# A nanobody against a phage tail assembly protein

The target was a phage tail assembly protein from Desulfovibrionaceae.

Target sequence: MRRTTTIILDNPLRVGGADVSELEMKEPTMAEEEDSMALAVDMGRGNVPLTNEMCMYSLLCRVPYEAIRTMTSADYEKLRRAYNGFVRPIGRAASRRNSGTPPKNSASCAGASSGSGASPAGEEAN

Starting nanobody, numbered sequentially along the chain: QVQLQESGGGLVQPGGSLRLSCAASGTNIALISLGWYRQAPGKERELVASISVAGSTNYAESVEGRFTISRDNVKNTLYLQMNSLKPEDTAMYYCRDDYDDSWGQGTQVTVSS

All structures and effects described here were computed from models of the interface, not measured.

## The loops around target D35

The first candidate combined S33->G in CDR1 with Y99->F in CDR3. In this binder, the pair sharply reduced predicted binding. Binder S33 had only grazed target D35, while binder Y99 had rested on target A31, E32 and D35 and hydrogen-bonded to D35. Phenylalanine lacks the hydroxyl for that bond, but the candidate could not be placed reliably, and neither mutation could be blamed alone.

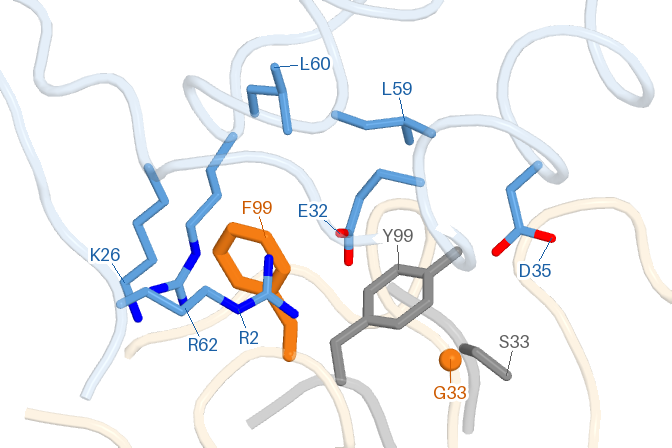
S33->G and Y99->F, with old side chains in gray, new ones in orange, and target residues including E32 and D35 in blue. These views use one predicted model apiece and draw its polar contacts as dashes; a bond that most other predictions lack is treated as absent in the text.

Together, I32->L, S52->R and V53->P were likely an improvement in predicted binding. In CDR2, S52 had made no lasting contact, whereas R52 formed a salt bridge with target D35. Binder L32 still lay against target R62, and P53 kept valine's contacts with target D35, L39 and L59. Elsewhere, binder A54 settled onto target A38 and L39 and binder D97 paired with target R62, although L31 lost its packing on target P64, as did Y99 on target D35. The added charge pairs plausibly helped, but no mutation was isolated. This candidate became the parent.

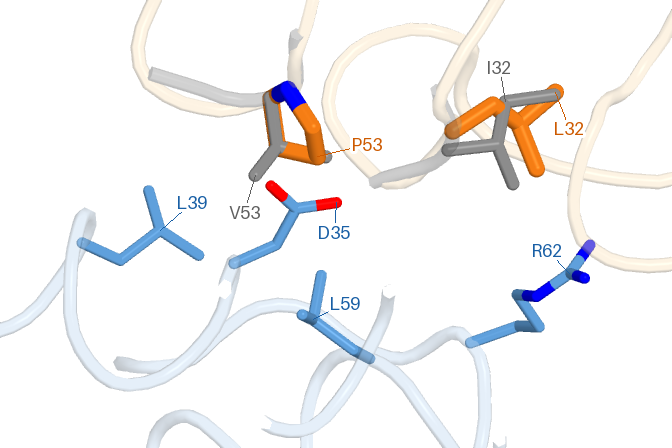
V53->P and I32->L near target D35, L39, L59 and R62, with the old binder laid onto the new pose.

Against that parent, R96->N with Y99->V was computed to be far worse. Binder position 96 made no steady contact in either form. V99 touched only target R2, giving up tyrosine's packing on target A31 and E32 and its hydrogen bonds to D35 and R2. The binder shifted, and its D100 lost a salt bridge to target R2. Valine was probably too short to fill the tyrosine's site.

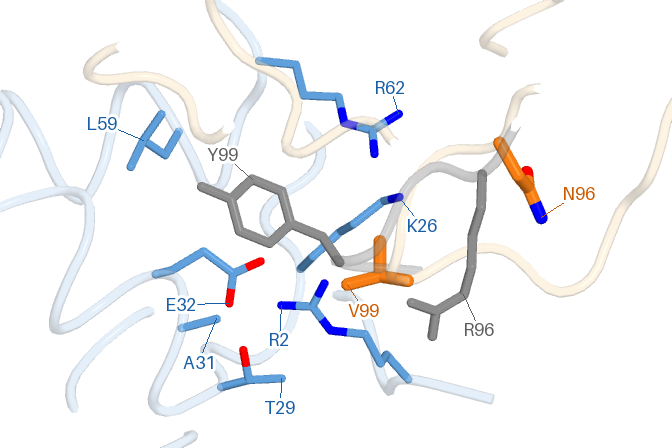
Y99->V and R96->N with target R2, K26, A31 and E32.

## The surroundings of target R62

In this binder, T27->W reduced predicted binding. Threonine had just brushed target R62; tryptophan leaned on it, and the pose moved. Making room for the large ring may have cost more than the contact returned.

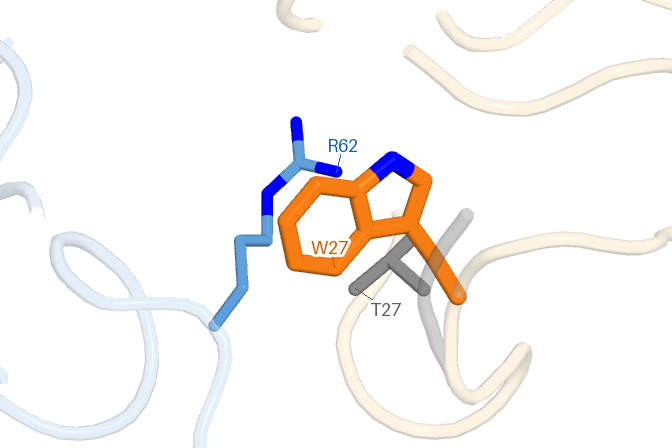
T27->W beside target R62.

D97->R with Y99->K was likely a large setback for modelled binding. No dependable pose emerged. In the parent, binder D97 had formed a salt bridge with target R62, so arginine there would be expected to repel its former partner, while lysine at 99 removed the ring that lay on target A31 and E32.

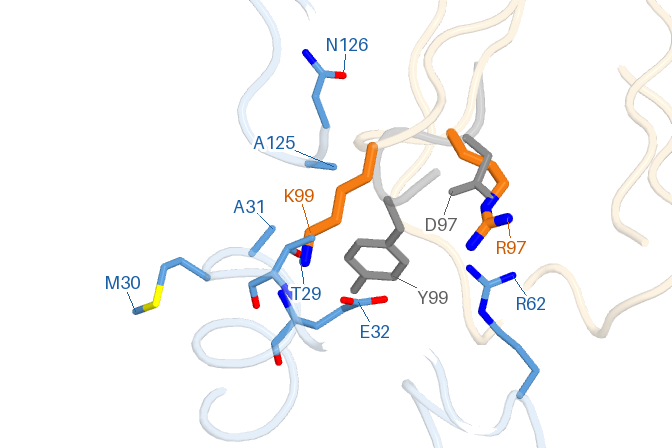
Y99->K and D97->R laid onto the parent's pose, near target A31, E32 and R62.

Compared with the same parent, Y99->K alone was predicted to be far worse. It too yielded no reliable pose, so this mutation was enough to unsettle the model. A positive charge might seem suited to target E32 and D35, but it apparently could not replace tyrosine's flat ring and hydroxyl.

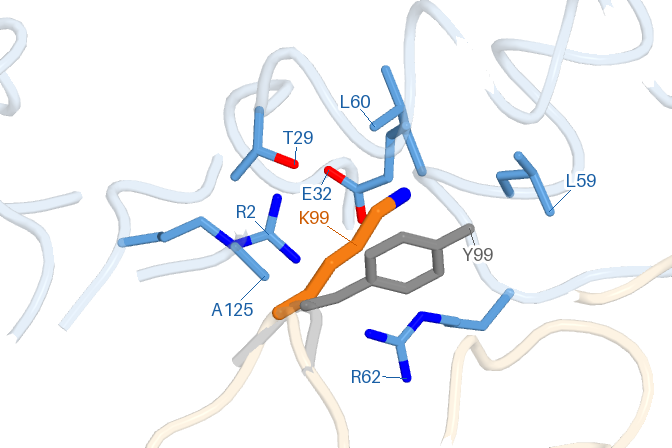
Y99->K laid onto the parent's pose, near target R2, E32 and R62.

In this binder, L31->M with S33->K weakened predicted binding. M31 kept leucine's contacts with target L59, R62 and V63 and added P64. K33, like serine, only skimmed target D35 and made no salt bridge. Binder A54 gained target D42 and binder Y99 regained packing on target D35, but binder P53 lost target D35 and L39, and A54 lost target A38. The disturbance to CDR2 may have outweighed the gains.

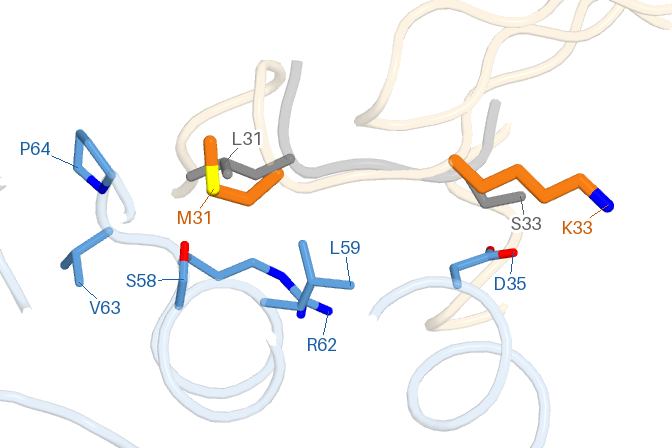
L31->M and S33->K with target D35, L59, R62, V63 and P64.

R96->L, D97->W and D101->F together were likely a major setback for predicted affinity. The candidate had no trustworthy placement. Of these three binder residues, only D97 had held a steady contact, its salt bridge to target R62. Exchanging three charges for hydrophobic side chains removed that pairing and may also have reshaped CDR3.

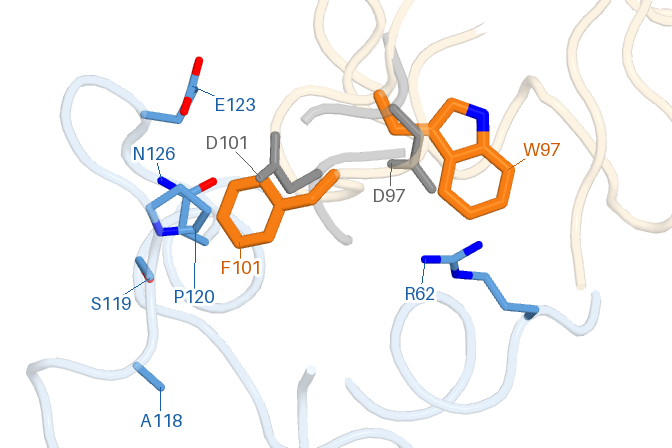
D97->W and D101->F laid onto the parent's pose, with target R62, P120 and E123.

## CDR1 and the target surface from D35 to P64

Set against the parent, S33->A was computed to be better. Alanine, like serine, hardly touched target D35, and the salt bridge from binder D97 to target R62 disappeared, so the contacts did not explain the gain. The mutation was carried forward into the new parent.

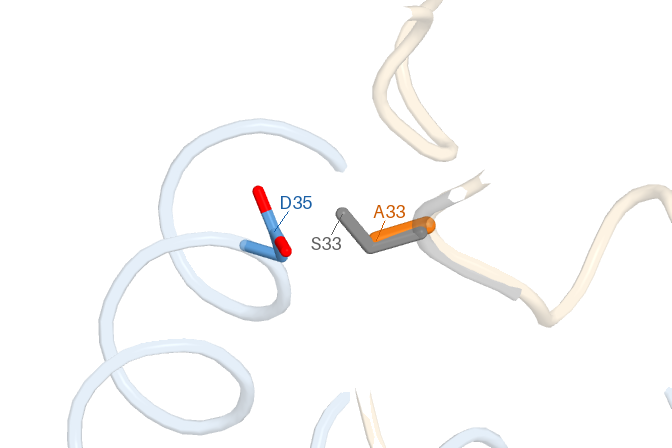
S33->A beside target D35.

In this binder, L31->F with Y99->A greatly reduced predicted binding. F31 kept target L59 and V63 but exchanged R62 for P64. A99 merely grazed target R2 and E32, abandoning tyrosine's packing and hydrogen bond. That loss seemed the likelier cause, and the return of binder D97's salt bridge to target R62 did not rescue the candidate.

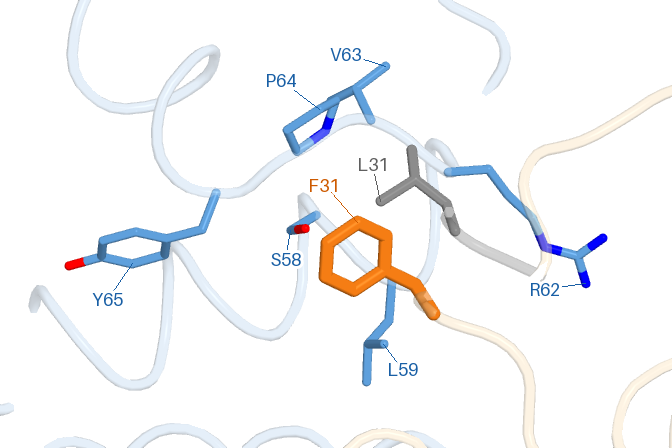
L31->F among target L59, R62, V63 and P64.

L31->P, A33->K and Y99->N together were likely a severe setback for modelled binding. No pose could be trusted, leaving only the old contacts to reason from. Proline could have bent CDR1 away from leucine's site on target L59, R62 and V63, lysine added bulk beside target D35, and asparagine offered no ring to cover target A31 and E32.

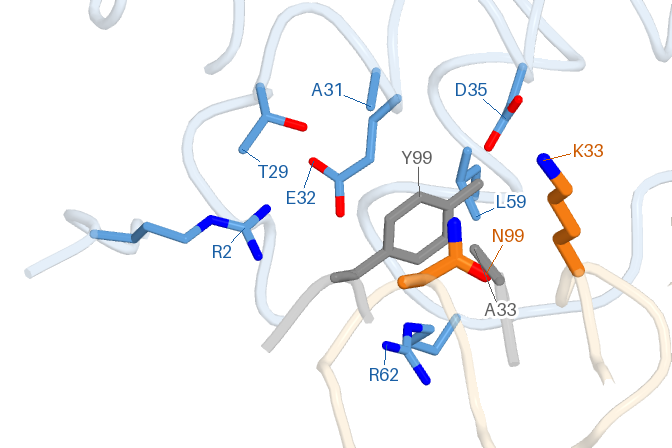
Y99->N and A33->K with target A31, E32 and D35.

Relative to the parent, N28->F with A30->E was predicted to be better. Binder N28 had scarcely reached target P64, whereas F28 nestled against target V15, G16 and P64, a nonpolar patch suited to an aromatic ring. Binder position 30 made no steady contact before or after. The contacts pointed to F28, although it was not tested alone, and both mutations passed into the parent.

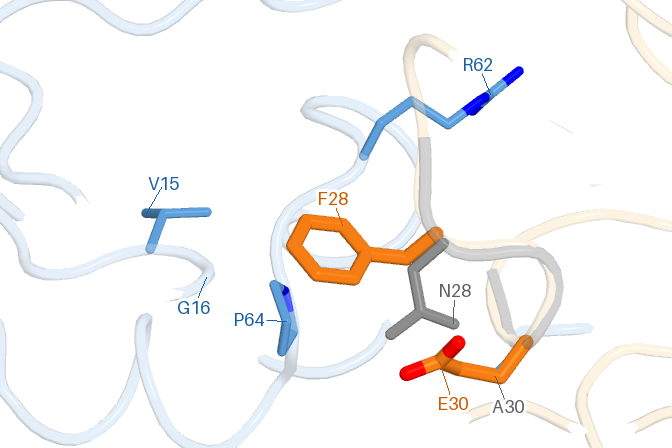
N28->F and A30->E with target V15, G16, R62 and P64.

## The charged target surface facing CDR3 and its neighbours

In this binder, Y99->W with D100->W lowered predicted binding steeply. D100 had formed salt bridges with target R2, K26 and R62, while W100 found no stable contact. W99 lay against target K26 and R62, away from tyrosine's site on target A31, E32 and D35. Binder D97 regained its bridge to target R62, apparently too little to offset the losses at both positions.

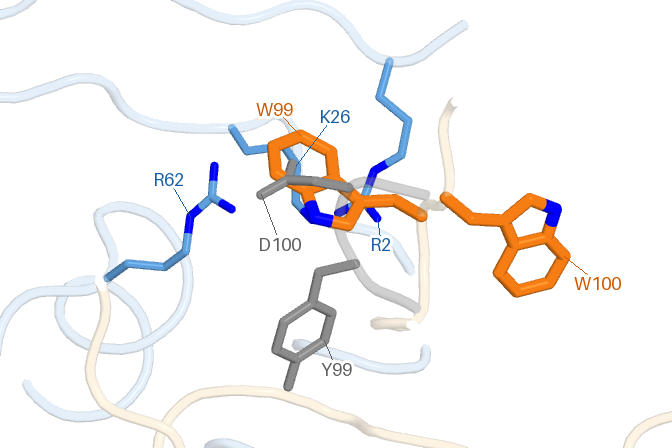
Y99->W and D100->W near target R2, K26 and R62, with the old binder laid onto the new pose.

R52->N with Y99->F was likely a large step back in predicted affinity. N52 still touched target D35, but a neutral hydrogen bond replaced the salt bridge. F99 kept tyrosine's packing and lost its hydrogen bond to that same aspartate. Binder P53 also lost target L39, while binder D97 again paired with target R62. Weakening two polar links to D35 at once probably accounted for the drop.

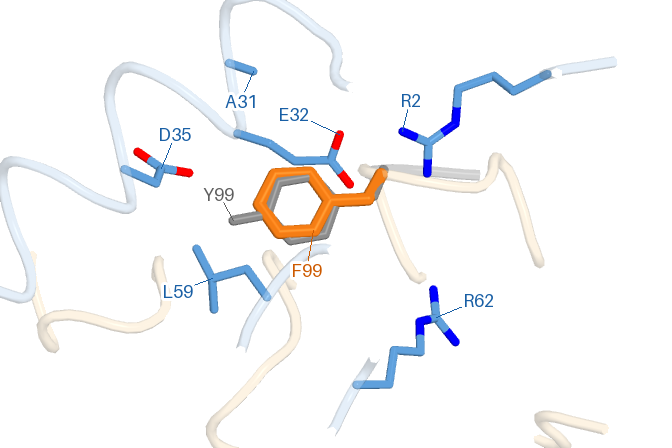
Y99->F with target A31, E32 and D35.

Compared with the parent, Y99->F alone was computed to be worse. Without its hydroxyl, the ring left target A31 and D35 and lay against target R2, K26, E32, L60 and R62. Binder L32 lost target R62, and binder D100 lost its bridge to target R2. This suggested that the hydroxyl mattered in its own right, both bonding to D35 and helping to locate the ring.

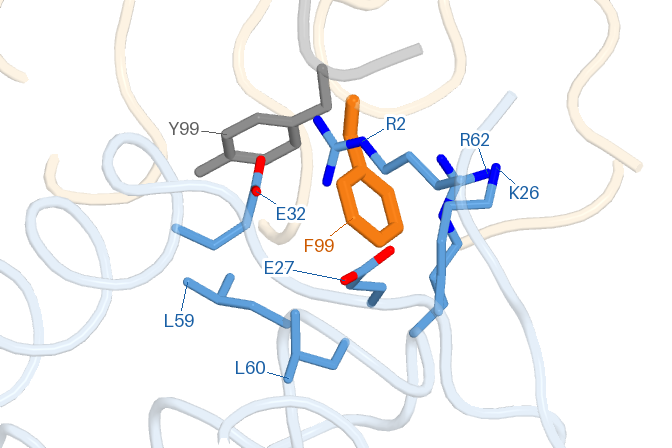
Y99->F among target R2, K26, E32, L60 and R62.

In this binder, L31->I with L32->K reduced expected binding. I31 kept target L59, R62 and V63 but lost P64. Where L32 had rested on target R62, K32 brought a like charge close to it, a plausible source of repulsion. Binder Y99 traded target A31 for contacts with target R2 and R62, and binder D100 lost its bridge to target K26. The parent was retained.

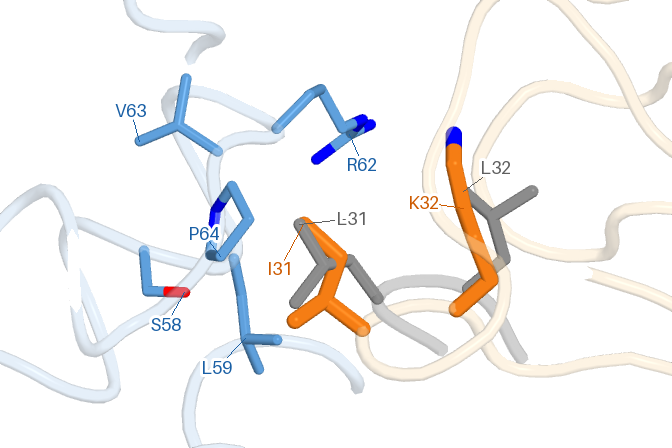
L31->I and L32->K with target L59, R62, V63 and P64.

## The whole interface

The best design carried N28->F, A30->E, I32->L, S33->A, S52->R and V53->P. It was predicted to bind far better than the starting nanobody, with a confidently modelled interface.

Final sequence: QVQLQESGGGLVQPGGSLRLSCAASGTFIELLALGWYRQAPGKERELVASIRPAGSTNYAESVEGRFTISRDNVKNTLYLQMNSLKPEDTAMYYCRDDYDDSWGQGTQVTVSS

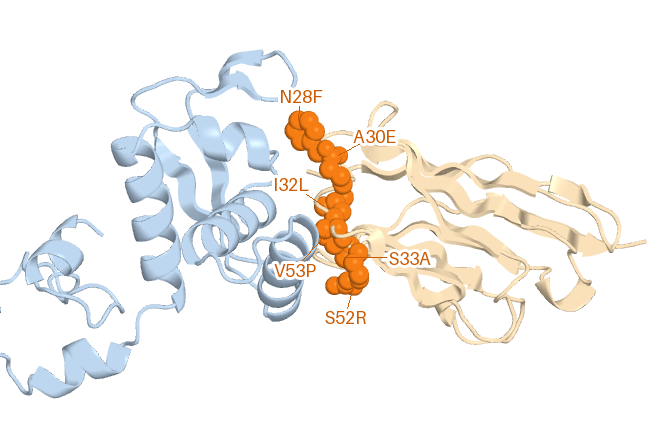
The final complex, with the target in pale blue, the binder in pale orange, and side chains that differ from the start as orange spheres.

The predictions favored tyrosine at binder position 99, with its ring on target A31 and E32 and its hydroxyl on D35, and arginine at 52 to engage that same aspartate. They also favored aspartate at binder position 100, facing target R2, K26 and R62. Nonpolar side chains surrounded these polar anchors: binder F28 on target V15, G16 and P64, leucines at 31 and 32 around target L59 and R62, and binder P53 and A54 against the target helix bearing L39. Alanine was preferred at binder position 33, while the salt bridge from D97 appeared dispensable.

Above all, the predictions argued against replacing binder Y99, since every candidate that did so fared worse, even with phenylalanine. They also disfavored tryptophan at 27 and, on the evidence of combined mutations only, lysine at 32 or 33 and bulky hydrophobic residues in place of the CDR3 aspartates.